Researcher: The target is Replication factor A protein 3 from Jimgerdemannia flammicorona: MIDLDAFSPTQIPMEATPRINSELRSQYCGQIVRIVSKVIRIDGKIATIEAPDSTQVQVTMADDSQWGTLYVELIARVESNLSLTELASTDFGDSFDMELANKVVLACQQYRDIF

The starting binder is a nanobody: DVQLVESGGGLVQAGGSLRVSCAASGRKRIILSYGWFRQAPGKEREFVAAIALGPGSTYYADSVKGRFTISRDSAKNTVYLQMNSLKPEDTAVYYCAAARSRDVEALKSEEGYDYWGQGTQVTVSS

Folding the sequences together gives this model.
Amino acid sequence: MIDLDAFSPTQIPMEATPRINSELRSQYCGQIVRIVSKVIRIDGKIATIEAPDSTQVQVTMADDSQWGTLYVELIARVESNLSLTELASTDFGDSFDMELANKVVLACQQYRDIF
Amino acid sequence: DVQLVESGGGLVQAGGSLRVSCAASGRKRIILSYGWFRQAPGKEREFVAAIALGPGSTYYADSVKGRFTISRDSAKNTVYLQMNSLKPEDTAVYYCAAARSRDVEALKSEEGYDYWGQGTQVTVSS
């Protein structure tokens, strides 16, 4: 069914970076995900964050990472041991509604499952 | 680098009150918690109080509970220690400290803190 005479499909929009919580990590091994995080501790390059579902997750920070606020959104790769490797971060401030963030994750998953 | 500058120390009569402040500046490193420690002459430095960023996270040494209150002004990046009902045994150099951790057990020891101020002298006369 693929028509080789048509313009190359390499420009088809990629699926948006999925929003996850800690529980969903096992479904996204090897993939790049988006996760809102509360920073708990940083030891060298290893951070411990709290995901929207209240579970702590280990994150390997980028070499030049500069998290400036208590809450950050991470773009990260899910590793086979379910830790995350940071690719980018966005500061979300020192006050943020993690319960609402988790509801958004669950709603996005429900929408994805329907389609 | 993170710089911590204490102020507000001085001489006060027993039973009096004093507020010390700690202004945090510099930085490219997030600070998750602040603490106050004190060192009396000839003694080891001891934990006084800590506050973690976010709601509802303050901790106190037993010797100061009910008399001291730690607080933070998020807009000014400043931490305060309000000291009431002061006693001569509260005489010490008070140090501000900052940590890259919210872990309660870490916050009660010197080893849990990454940055330290120069200290401010508090003297309580009898």

How does it sit?

Modeller: All complexes here are modelled, and their binding outcomes are predicted rather than measured. Numbering is sequential along each chain. In the binder's CDR3, Arg100 and Arg102 form backbone hydrogen bonds with target strand residues Ile42 and Ile40, while Ser101 rests against target Arg41. In CDR1, Ile30 meets the target's Gly68 and Thr69 loop, and Leu32 touches target Val39.

Researcher: With that as the running best, what does the binder mutation Ser101→Tyr do?

Modeller: It is computed to be unfavorable. Serine fits against target Arg41, whereas the mutant has no reliable pose. The ring may be too bulky.

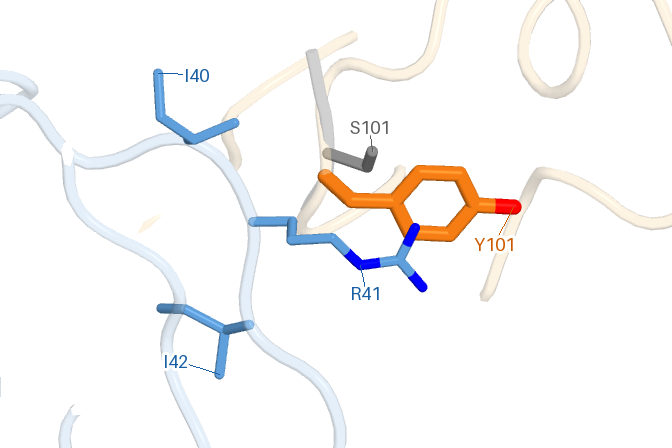
Ser101→Tyr beside target Arg41, with the old side chain gray, the new orange and target residues blue. The close-ups each come from a single predicted structure, whose polar contacts are dashed; the text goes by what most predictions agree on, which may be fewer bonds.

Researcher: And Arg102→Asp?

Modeller: By the score it is far inferior. Arginine sits near positive target Lys38, so an acid looks appealing, but arginine also leans on target Ile40, which short aspartate may cover poorly. The mutant's placement is uncertain.

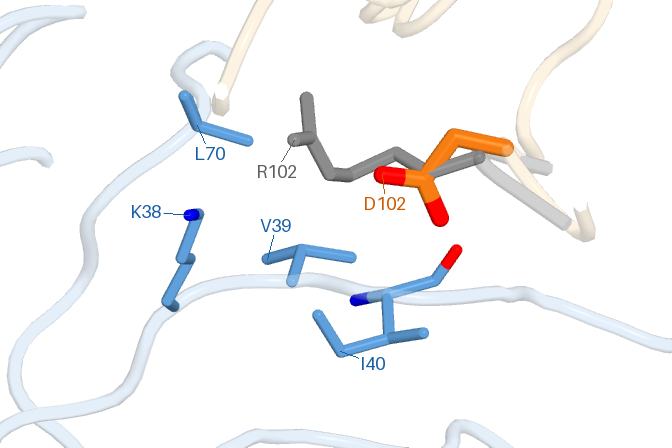
Arg102→Asp overlaid on the earlier pose, near target Lys38 and Ile40.

Researcher: What about Leu32→Ser with Leu53→Tyr in CDR2?

Modeller: The pair is computed to be strongly unfavorable. Leu32 offers hydrophobic contact to target Val39, while Leu53 grazes target Leu70 and Asp94. No dependable pose emerges, and either mutation could be responsible.

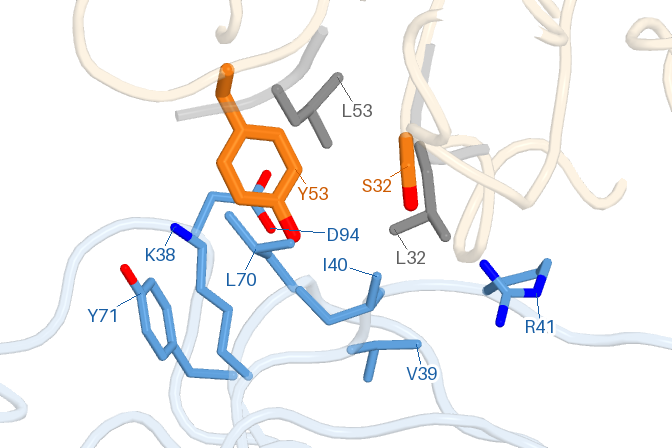
Leu32→Ser and Leu53→Tyr overlaid on the earlier pose, near target Val39, Leu70 and Asp94.

Researcher: How does Arg102→Met fare?

Modeller: It is inferior by the score, with an unsettled pose. Methionine removes the like charge near target Lys38 and keeps a long chain, so arginine apparently offers more than hydrophobic reach toward target Ile40.

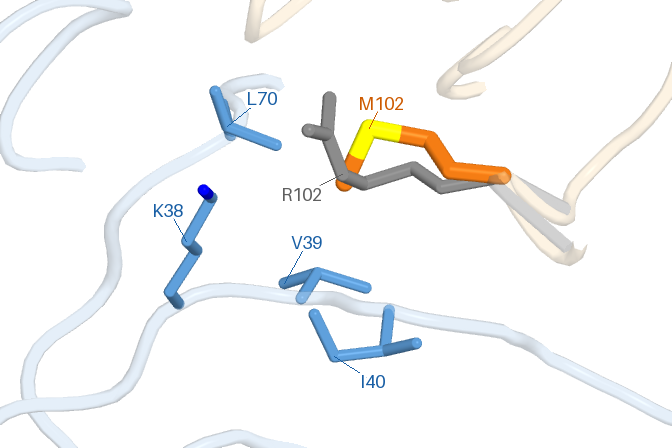
Arg102→Met beside target Lys38 and Ile40.

Researcher: And Leu32→Tyr with Arg100→Phe?

Modeller: This mutant is computed to be unfavorable. The original residues lie against target Val39 and Ile42, respectively. Rings could suit those hydrophobic partners, but without a trustworthy pose the cause stays unclear.

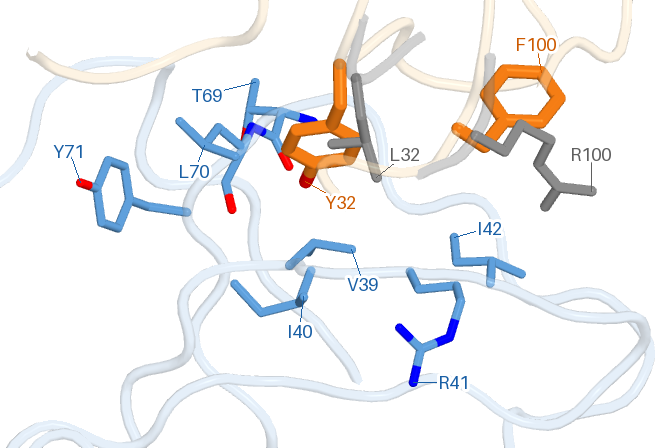
Leu32→Tyr and Arg100→Phe overlaid on the earlier pose, near target Val39 and Ile42.

Researcher: What of Arg100→Trp alone?

Modeller: It is about level by the score and is not kept. Tryptophan preserves the packing and backbone bond with target Ile42, suggesting arginine is dispensable here. Binder Lys28 gains contact with target Gln66, and binder Arg29 with target Gly44 and Met61, without net benefit.

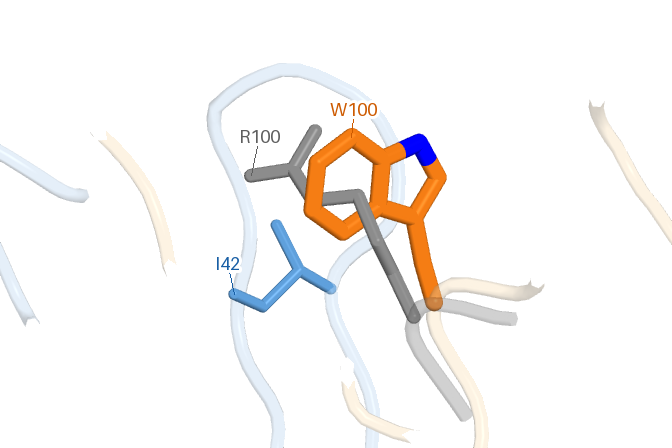
Arg100→Trp beside target Ile42.

Researcher: In CDR1, Lys28→His with Leu32→Ala?

Modeller: The score rates it inferior. Lys28 only brushes target Gln66, so shortening Leu32 against target Val39 seems the likelier cause, though neither mutation is isolated and the pose is doubtful.

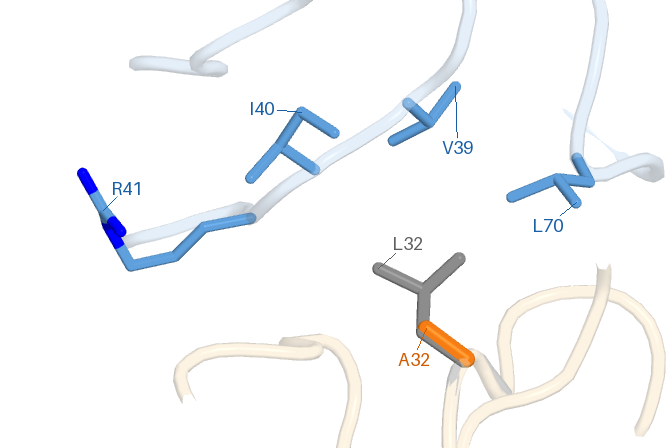
Leu32→Ala overlaid on the earlier pose, near target Val39.

Researcher: What happens with Ile30→Arg and Ser101→Asp?

Modeller: They are computed to be highly unfavorable. Aspartate could in principle pair with target Arg41, but no credible pose supports that. Replacing isoleucine with a charged residue at the target's Gly68 and Thr69 may be costly.

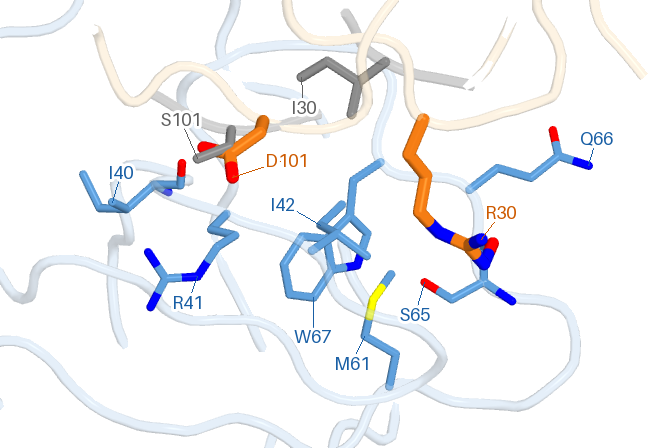
Ile30→Arg and Ser101→Asp with target Arg41, Gln66 and Trp67.

Researcher: And Ser101→Trp?

Modeller: That is far inferior by the score and cannot be placed reliably. Like tyrosine, tryptophan probably outgrows the space serine occupies against target Arg41.

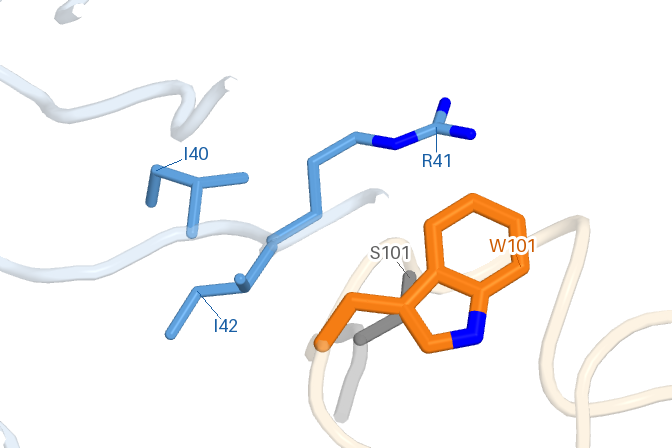
Ser101→Trp beside target Ile40, Arg41 and Ile42.

Researcher: What does Leu53→Pro do?

Modeller: It is computed to be very unfavorable, leaving the pose unresolved. Leucine's faint contacts with target Leu70 and Asp94 hardly explain that; proline may distort the CDR2 backbone.

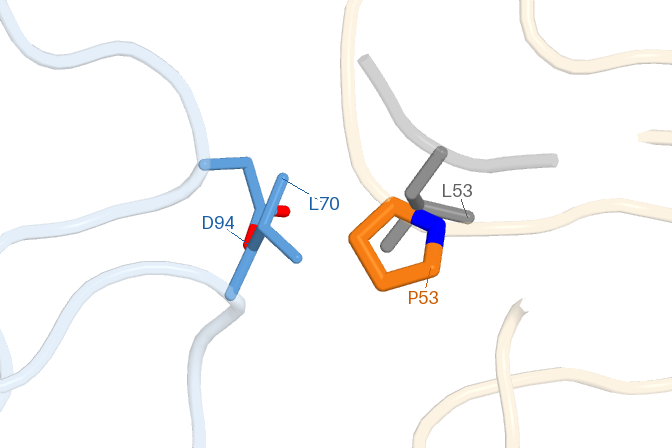
Leu53→Pro beside target Leu70 and Asp94.

Researcher: How about Lys28→Leu with Ile30→Asn?

Modeller: By the score, the mutant is greatly inferior, and its placement is unclear. Lys28 scarcely reaches target Gln66, while Ile30 lies on the target loop, so making position 30 polar is a plausible but unproven cause.

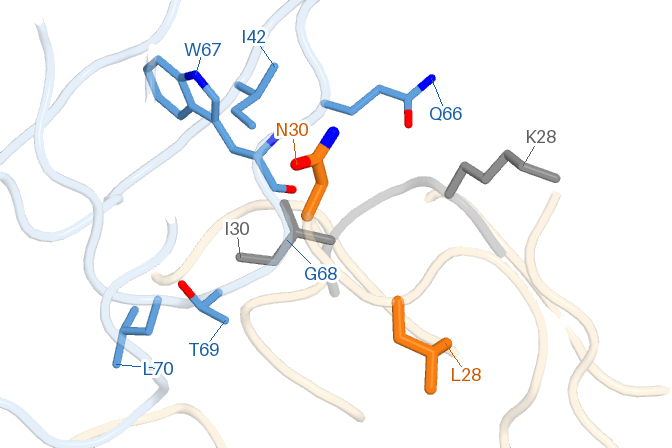
Lys28→Leu and Ile30→Asn overlaid on the earlier pose, near target Gln66, Gly68 and Thr69.

Researcher: And Leu53→Val?

Modeller: It is far superior by the score and becomes the running best. Valine settles against target Asp94, which leucine only skims, and binder Arg102 gains contact with target Leu70. The shorter, branched side chain may let the surfaces seat more closely.

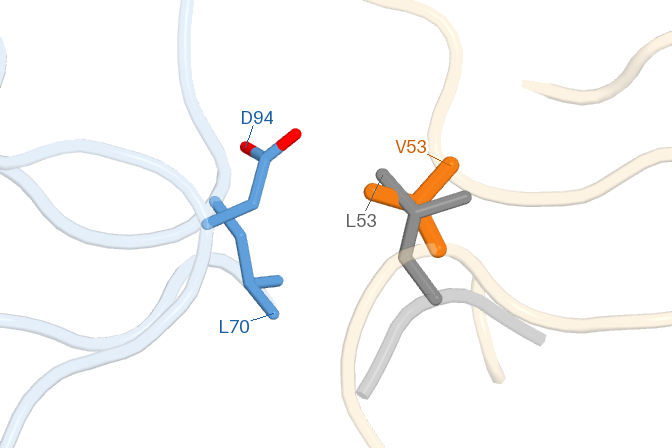
Leu53→Val beside target Leu70 and Asp94.

Researcher: On that design, what about Asp103→Leu with Ala106→Asp in CDR3?

Modeller: The pair is computed to be favorable and is carried forward. The salt bridge to target Arg41 moves from position 103 to 106, previously without steady contact, while Leu103 covers target Ile40. Binder Arg72 loses its salt bridge to target Asp94. Adding hydrophobic contact while keeping Arg41 paired may outweigh that, though neither mutation earns separate credit.

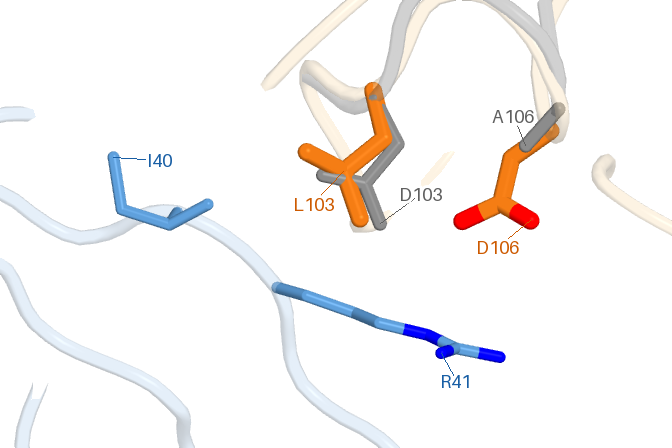
Asp103→Leu and Ala106→Asp beside target Ile40 and Arg41.

Researcher: And adding Ile30→Val with Ser33→Ala in CDR1?

Modeller: The result is superior by the score, giving a new running best. Val30 gives up isoleucine's contact with target Val39, keeps those with target Trp67, Gly68 and Thr69, and adds a backbone hydrogen bond to Trp67. Position 33 has no lasting contact before or after, but could contribute indirectly.

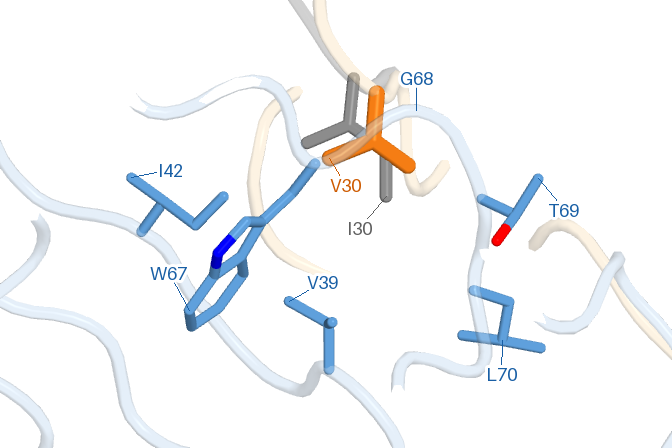
Ile30→Val beside target Trp67, Gly68 and Thr69.

Researcher: What about Arg29→Pro in CDR1 with Gly56→Asp in CDR2?

Modeller: Together they are computed to be unfavorable. Arg29 brushes target Trp67; proline brushes that and target Gln66. Position 56 holds no steady contact either way. Binder Lys28 and Gly54 gain contacts with target Gln66 and Lys38, respectively, but binder Val53 loses its packing against target Asp94, and binder Arg102 against target Leu70, which may matter more.

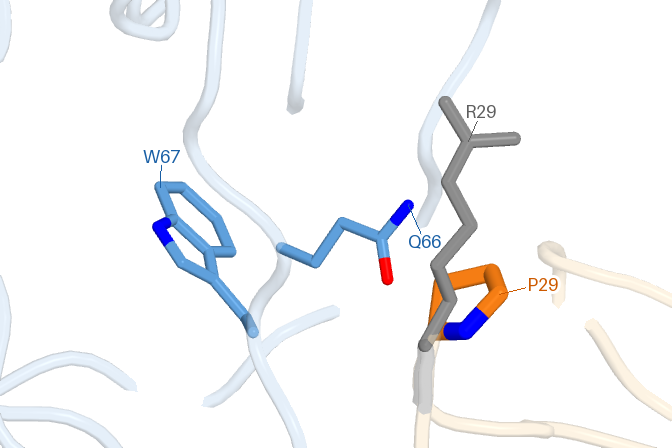
Arg29→Pro beside target Gln66 and Trp67.

Researcher: And Val53→His with Gly54→Lys?

Modeller: Against the running best, it is far inferior by the score. Where glycine hardly touches, Lys54 meets target Leu70 and hydrogen bonds with target Lys38, Asp94 and Ser95. Yet His53 only grazes target Leu70 and Asp94, and binder Arg102 loses its packing against target Lys38 and Leu70. The new bonds seem not to repay the lost fit.

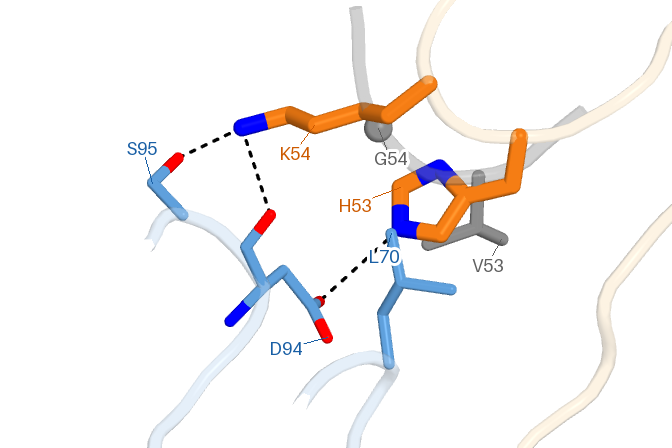
Val53→His and Gly54→Lys beside target Leu70, Asp94 and Ser95.

Researcher: Which design is best overall?

Modeller: The one carrying Ile30→Val, Ser33→Ala, Leu53→Val, Asp103→Leu and Ala106→Asp. It is far superior to the start by the score, with a confidently predicted interface: DVQLVESGGGLVQAGGSLRVSCAASGRKRVILAYGWFRQAPGKEREFVAAIAVGPGSTYYADSVKGRFTISRDSAKNTVYLQMNSLKPEDTAVYYCAAARSRLVEDLKSEEGYDYWGQGTQVTVSS

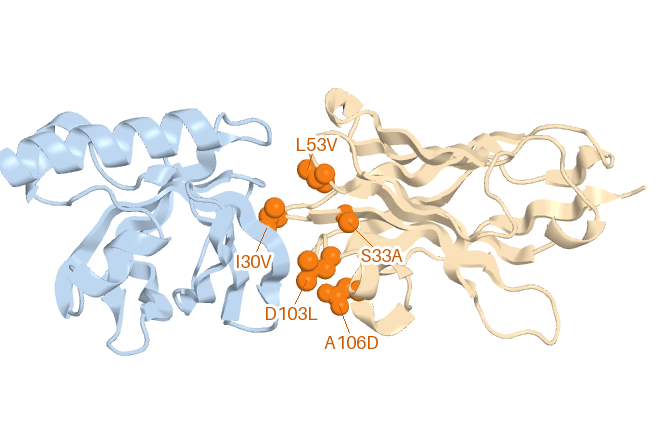
The final complex, with the target pale blue, the binder pale orange and side chains changed from the start as orange spheres.

Researcher: What does this target want from a binder?

Modeller: The predictions favor a CDR3 backbone paired with target Ile40 and Ile42, with arginine or tryptophan at binder position 100, a small residue at 101 and arginine at 102. Together, a hydrophobic 103 and an acidic 106 suit target Ile40 and Arg41. They also favor aliphatic binder residues around that core: Val30 at the target's Trp67 loop, Leu32 against target Val39, Ile40 and Leu70, and compact Val53 against target Asp94.

They disfavor large rings at binder position 101, aspartate or methionine at 102, and proline at 53. On evidence from paired mutations only, they also argue against polar residues at 30, replacing Leu32, and rings at 53.